User: An arginine stands out on one strand of this site, on a DUF1330 domain-containing protein from Pseudomonadota. How does a nanobody meet it?

Target sequence: MSAFVVALARIDINNRNLQTYIKKSEKLAEEYGGQYIIRGPSDTIIEGDYLIDRSLVVLEFTTLAKAESFFFSDSYQKEIKPLRAGTGIYDVAIYEAP

Starting nanobody, numbered sequentially: QVQLQESGGGLVQAGGSLRLSCAASGNISRINSVGWYRQAPGKERELVAGIIFRKYLYYADSVKGRFTISRDNAKNTVYLQMNSLKPEDTAVYYCAVRNELRFLFDVEGLYWGQGTQVTVSS

In silico complex, binder last:
């Protein structure tokens, strides 16, 4: 069953720590077989205010186990995730496809 | 795959302006990020302006307020308007595009143009 790390974020792309976070997190996700399928701000807001000025990231893994292994790895939690501290507002969850 | 053709470079006096163009062709439906890089002699290539993930604008500190990146989707063309040029802006300028959802600052897998020389005399 495919699994997805889904993030909604309000970020400043010009922040240098965020740029380092993005670069390192991409490489680690690739090592776990992750593939980005959506990435960027909304194209059209249909209703509501929560999504305004937020980016959506959808990162696909072949299994829930791989998605969780990536996210809870020491590399991600101890070395990569701290780089994004203070760089924005983040809401993140993992979903398994039925 | 993706082919890029830069134009608009040349010799200009300090304080002058140039507009670089980059026409994209080939399999361009998946282009998600575009940028302008420059490389001065003996220096590494640096990103000076970018449109990242279709919408985020990036400018290097050295060019903020002087350079403007823009995109004409109807013409599949990316522009770099360079104002208030300084001798330090002298470099070969490269257009680059990403047709995947990877970050523009990672240069692996970018499609590159051949470059256009910009020379700013004092």
């Amino acid at each position: 069953m495919s699994a997805f790390v889904v993030a909604l974020a309000r970020i400043d792309i010009n922040n240098r720590n965020l740029q380092t976070y993005i670069k390192k997190s991409e490489k680690l996700a690739e090592e776990y077989g992750g593939q980005y399928i959506i990435r960027g701000p909304s194209d059209t807001i249909i209703e509501g205010d929560y999504l305004i000025d937020r980016s959506l990231v959808v990162l696909e893994f072949t299994t829930l186990a791989k998605a969780e292994s990536f996210f809870f790895s020491d590399s991600y939690q101890k070395e990569i995730k701290p780089l994004r501290a203070g760089t924005g507002i983040y809401d993140v969850a993992i979903y398994e496809a039925p | 795959q993706v082919q890029l053709q830069e134009s608009g470079g040349g010799l200009v006096q300090a304080g002058g302006s140039l507009r670089l163009s980059c026409a994209a062709s080939g399999n361009i439906s998946r282009i998600n990020s575009v940028g302008w890089y420059r490389q001065a002699p003996g220096k590494e290539r640096e990103l000076v302006a970018g449109i990242i993930f279709r919408k985020y604008l990036y400018y290097a500190d050295s060019v903020k307020g002087r350079f403007t990146i823009s995109r004409d989707n109807a013409k599949n063309t990316v522009y770099l308007q360079m104002n208030s040029l300084k001798p330090e802006d002298t470099a070969v300028y490269y257009c680059a595009v990403r047709n995947e959802l990877r970050f523009l600052f990672d240069v692996e897998g970018l499609y590159w143009g051949q470059g256009t020389q910009v020379t700013v005399s004092s």

Reply: All structures and outcomes here are computed predictions, not measurements. That arginine, target Arg39, lies against binder Phe53 and Leu101. The nanobody's CDR2 loop also covers target Ile11, Ile13 and Pro41, while CDR3 reaches the helix bearing Gln19, Ile22 and Glu26. Each trial modifies the incumbent, the best design so far.

User: How does Phe53Tyr + Leu101Phe + Glu108Tyr fare?

Reply: It is inferior by the score. Tyr53 adds a hydrogen bond to target Arg39, but Phe101 loses leucine's contact with target Ile38, and Tyr108 finds no steady partner. Binder Asp106 also loses its salt bridge to target Lys27.

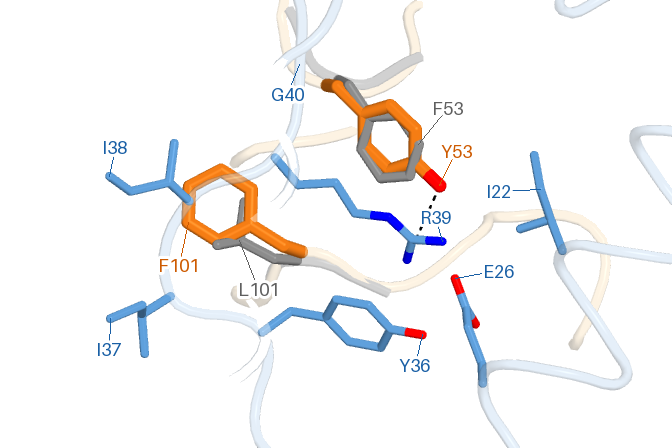
Leu101Phe and Phe53Tyr near target Tyr36 through Gly40, with old side chains gray, new ones orange and target residues blue. Throughout, dashed lines are the polar contacts of just the one model drawn; the text counts only contacts that most of the models share.

User: What about Ile52Phe + Leu101Met?

Reply: This pair is superior by the score and becomes the incumbent. In CDR2, Phe52 rests against target Ile13, which isoleucine only grazed, so its greater reach may help. Flexible Met101 keeps the backbone hydrogen bond to target Arg39 and the packing against Tyr36 and Ile38.

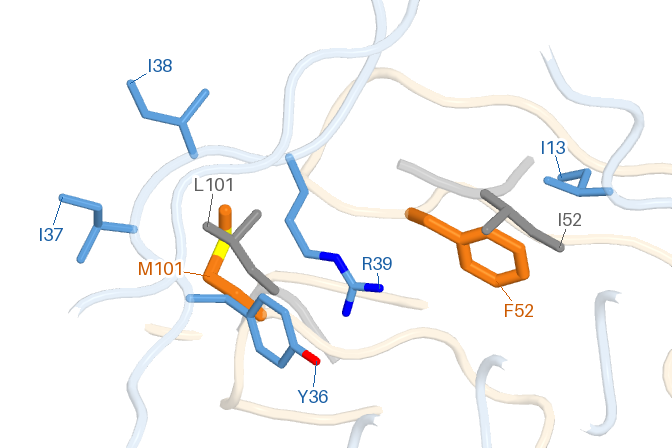
Leu101Met and Ile52Phe beside target Ile13, Tyr36, Ile38 and Arg39.

User: And Arg54Lys + Glu100Asp + Arg102Ile?

Reply: The score rates it inferior. Positions 54 and 100 have no steady target contact before or after. Ile102 lies against target Glu26 and Tyr36 but gives up arginine's salt bridges to Glu26 and Glu30, a possible cost here.

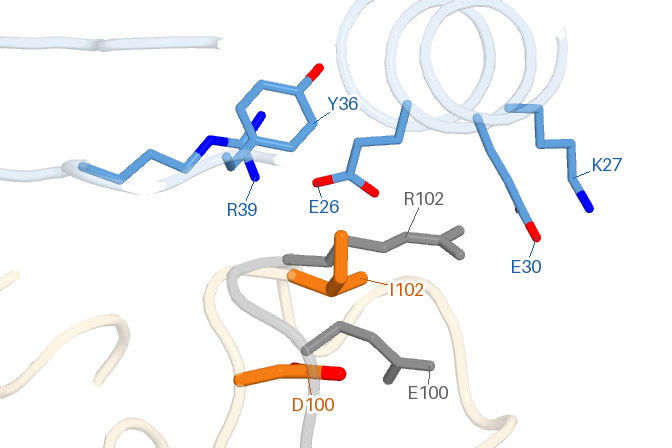
Arg102Ile and Glu100Asp near target Glu26, Glu30 and Tyr36.

User: What does Arg54Lys + Glu100Asp + Phe103Ser do?

Reply: It is superior, and all three replacements carry forward. Ser103 gives up phenylalanine's packing on target Ile13, Ile22 and Arg39, but adds a hydrogen bond to Glu26 alongside the backbone one. A small hydroxyl plausibly suits that acidic neighbor. Binder Lys54 and Asp61 now form salt bridges with target Asp43 and Arg16, respectively, and binder Tyr58 meets target Gln19, so the gain may be shared.

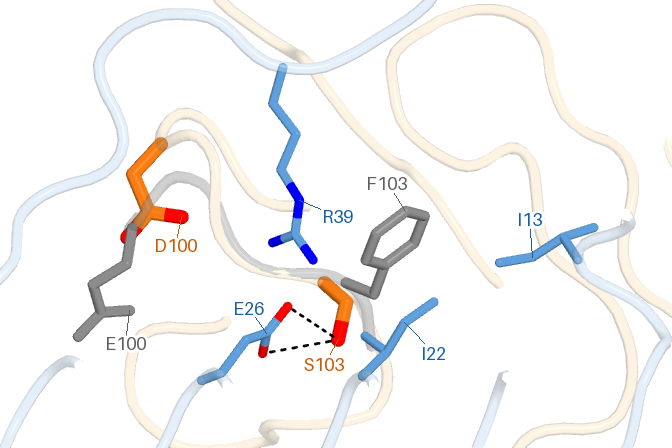
Phe103Ser and Glu100Asp near target Ile13, Ile22, Glu26 and Arg39.

User: How does Leu57Phe + Tyr58His + Tyr59Ile compare?

Reply: By the score, it is far inferior. Phe57 loses leucine's backbone hydrogen bond to target Asn14, while Ile59 keeps its own. His58 bonds to Asn14 but abandons tyrosine's packing on target Gln19, which this stretch of CDR2 may need.

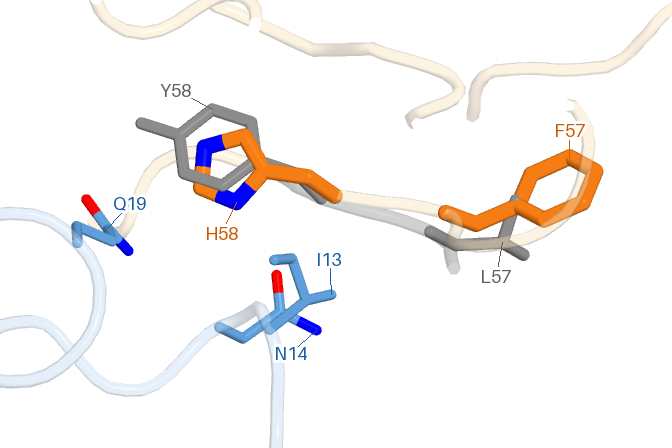
Tyr58His and Leu57Phe beside target Ile13, Asn14 and Gln19.

User: And Tyr58Trp + Tyr59Asn + Asp106Leu?

Reply: The result is about level, so the incumbent stays. Trp58 extends from target Gln19 to Ile13 and Asn14, and Asn59 retains the backbone bond to Asn14. Leu106 removes a negative charge near target Glu26 and Glu30. Binder Arg102, however, loses its bond to Glu26's backbone, perhaps offsetting any benefit.

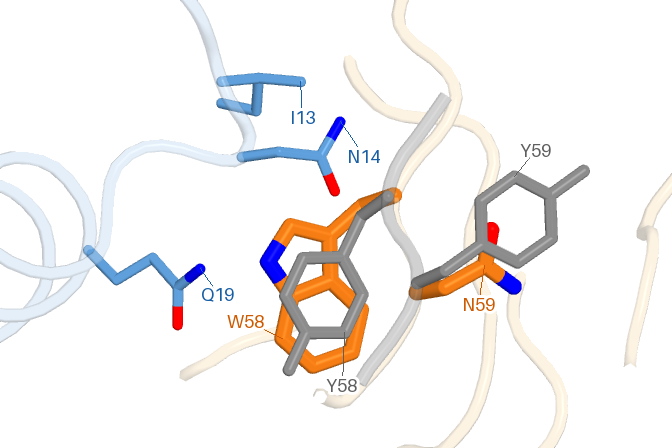
Tyr58Trp and Tyr59Asn beside target Ile13, Asn14 and Gln19.

User: What happens with Leu57Gln + Phe105Val?

Reply: This trial scores as inferior. Gln57 preserves the backbone bond to target Asn14. Phe105 spans Gln19, Ile22 and Lys23 on the target helix, whereas Val105 misses Gln19 and may be too short for that surface.

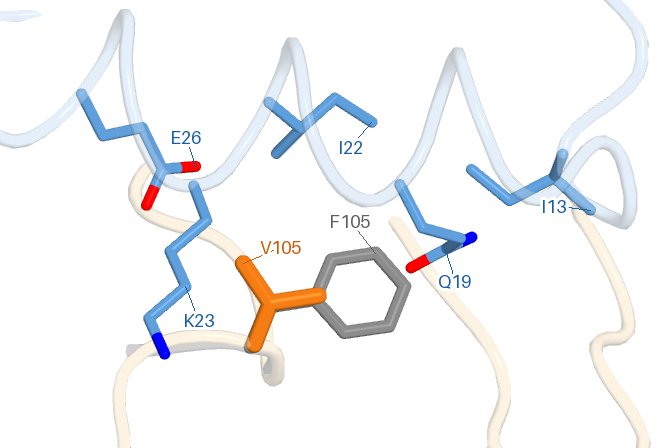
Phe105Val against target Gln19, Ile22 and Lys23.

User: What about Phe53Ile + Leu57Tyr + Tyr58Pro?

Reply: It is far inferior, and no reliable binding arrangement is predicted. The replacements remove the rings that lay against target Arg39 and Gln19, and proline could distort CDR2, but the cause cannot be read from contacts.

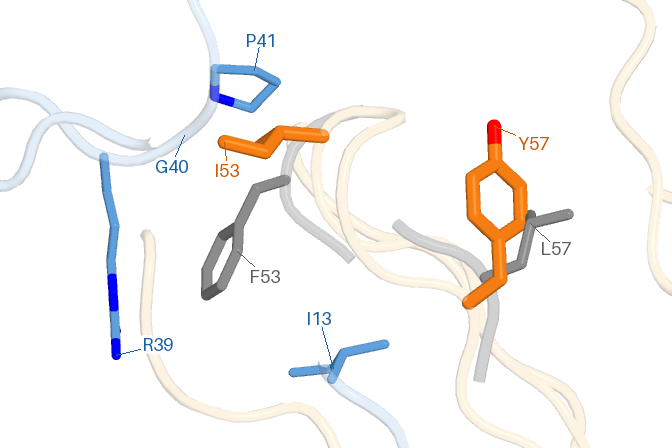
Phe53Ile and Leu57Tyr, laid onto the incumbent's pose, near target Ile13, Arg39 and Pro41.

User: And Phe52Ile + Arg102Pro + Ser103Phe?

Reply: The score finds this far inferior to the incumbent. Ile52 still touches target Ile13. Pro102 trades arginine's bonds with target Glu26 and Glu30 for packing on Arg39, and Phe103 trades serine's bonds with Glu26 for packing on Gln19 and Ile22. CDR2 also loses its backbone bonds to target Asn14, suggesting a wider shift.

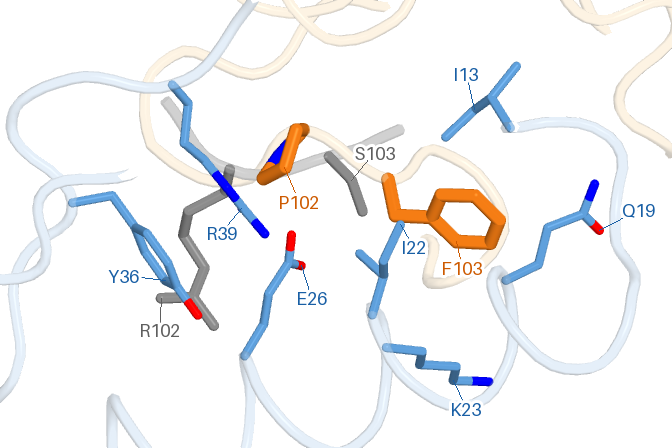
Ser103Phe and Arg102Pro near target Gln19, Ile22, Glu26 and Arg39.

User: How does Phe52Tyr + Arg102Lys do?

Reply: Far inferior by the score, despite the conservative chemistry. Tyr52 still meets target Ile13, and Lys102 keeps the salt bridge to target Glu30, though not the bond to Glu26's backbone. These modest changes do not explain so large a drop.

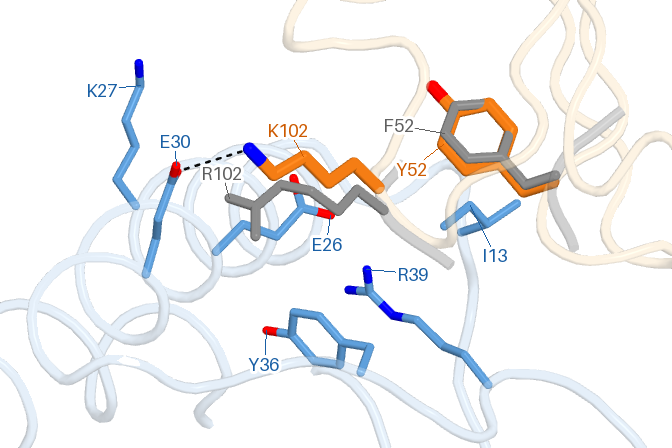
Arg102Lys and Phe52Tyr near target Ile13, Glu26 and Glu30.

User: And Phe53Asp + Leu57Pro + Arg102Lys?

Reply: That combination is inferior. Asp53 touches target Arg39 without forming a salt bridge, so a flat ring may suit this arginine better than an opposite charge. Pro57 retains the bond to target Asn14, and Lys102 again holds target Glu30 but releases Glu26's backbone.

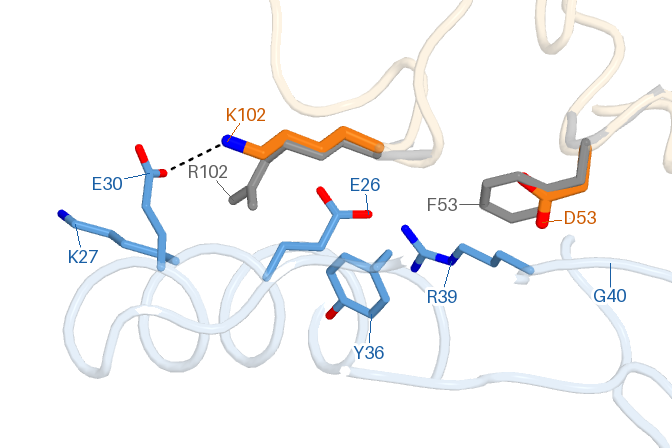
Arg102Lys and Phe53Asp near target Glu26, Glu30 and Arg39.

User: What comes of Phe52Trp + Tyr56Asn + Tyr58Phe?

Reply: A far inferior score. Trp52 stays on target Ile13, but Asn56 keeps only Pro41 from tyrosine's patch of target Ile11, Ile13 and Pro41. Phe58 merely brushes target Gln19. A short polar residue probably covers those isoleucines poorly.

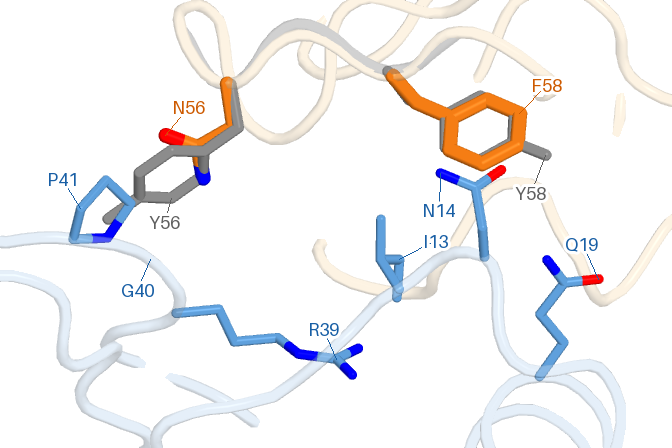
Tyr56Asn and Tyr58Phe near target Ile13, Gln19 and Pro41, with the old binder laid onto the new pose.

User: What about Leu57Asp + Ser103Thr + Asp106His?

Reply: The trial is inferior by the score. Asp57 keeps the bond to target Asn14, Thr103 keeps serine's bonds to target Glu26 while adding packing on Ile22, and His106 swaps charge repulsion for a hydrogen bond to Glu26. These favorable-looking contacts leave the decline unexplained.

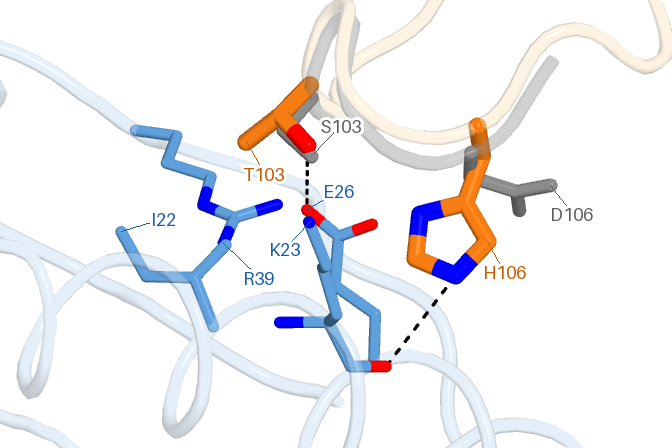
Ser103Thr and Asp106His beside target Ile22, Lys23 and Glu26.

User: And Tyr56Trp + Arg102Gln + Phe105Leu?

Reply: It comes out inferior. Trp56 covers the same patch as tyrosine and adds a hydrogen bond to target Ser55, while Leu105 keeps phenylalanine's partners. Gln102 lies against target Glu26 and Tyr36 and loses the salt bridge to Glu30, though no single replacement can be blamed.

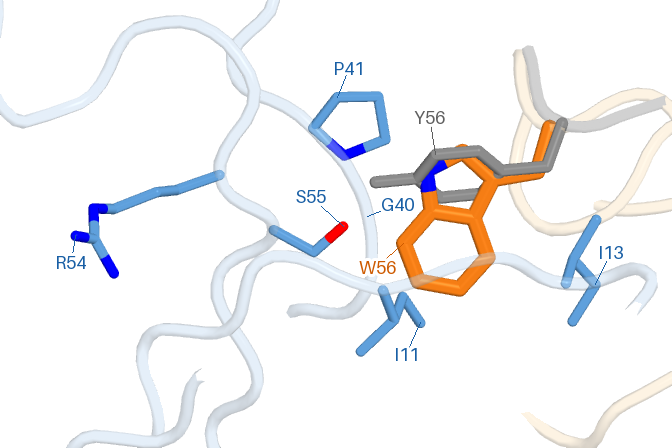
Tyr56Trp among target Ile11, Ile13, Pro41 and Ser55.

User: How does Tyr58Leu + Asn99Asp + Arg102Ile fare?

Reply: Superior by the score, it becomes the incumbent. Leu58 packs against target Asn14 as well as Gln19, although binder positions 57 and 59 lose their backbone bonds to Asn14. Position 99 still has no steady contact. Ile102 exchanges arginine's bonds to target Glu26 and Glu30 for nonpolar contact with Tyr36, so the salt bridge is dispensable here. Arg102Ile also appeared in an inferior trial, so its value may depend on the accompanying residues.

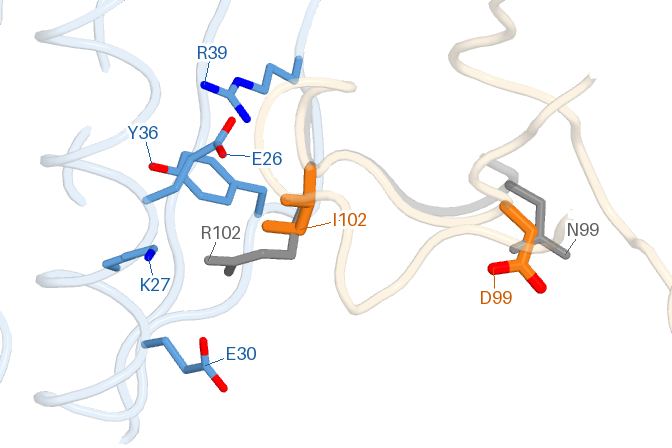
Arg102Ile and Asn99Asp near target Glu26, Glu30 and Tyr36.

User: And Met101Leu + Ile102Pro?

Reply: This pair is inferior. Leu101 matches methionine's contacts along target Tyr36 through Arg39, but Pro102 only skims Tyr36. That looser packing, or proline's constraint on CDR3, may be responsible.

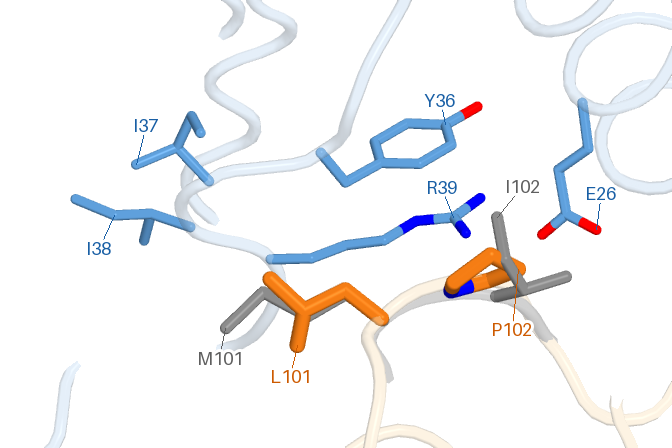
Met101Leu and Ile102Pro beside target Tyr36 through Arg39.

User: Which design is best overall?

Reply: The incumbent, carrying Ile52Phe + Arg54Lys + Tyr58Leu + Asn99Asp + Glu100Asp + Leu101Met + Arg102Ile + Phe103Ser. It is far superior to the start by the score, with a confidently predicted interface.

Its sequence: QVQLQESGGGLVQAGGSLRLSCAASGNISRINSVGWYRQAPGKERELVAGIFFKKYLLYADSVKGRFTISRDNAKNTVYLQMNSLKPEDTAVYYCAVRDDMISLFDVEGLYWGQGTQVTVSS

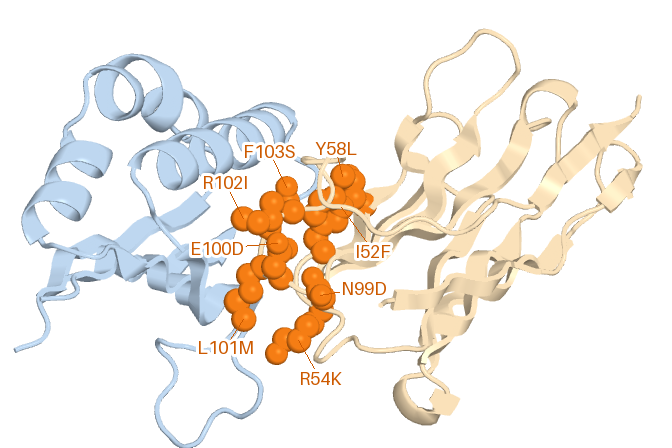
The final complex, with the target pale blue, the binder pale orange and side chains differing from the start as orange spheres.

User: What does this target want from a binder?

Reply: The predictions favor broad packing with a few polar anchors, though replacements came in groups and individual roles are inferred. In CDR2, they favor aromatic rings: Phe52 on target Ile13, Phe53 on Arg39, and Tyr56 over Ile11 and Ile13 with a hydrogen bond to Ser55. Binder Leu58 covers target Asn14 and Gln19, while binder Lys54 and framework Asp61 pair with target Asp43 and Arg16.

In CDR3, they favor flexible, nonpolar Met101 along the target strand, its backbone bonded to Arg39, with Ile102 against Tyr36. Small, polar Ser103 engages target Glu26, and bulky Phe105 spans Gln19, Ile22 and Lys23.

The predictions disfavor combinations that shrink the rings at binder positions 53, 56 or 105, replace Leu57, or put proline at 58 or 102. Extra contacts alone do not ensure better predicted binding.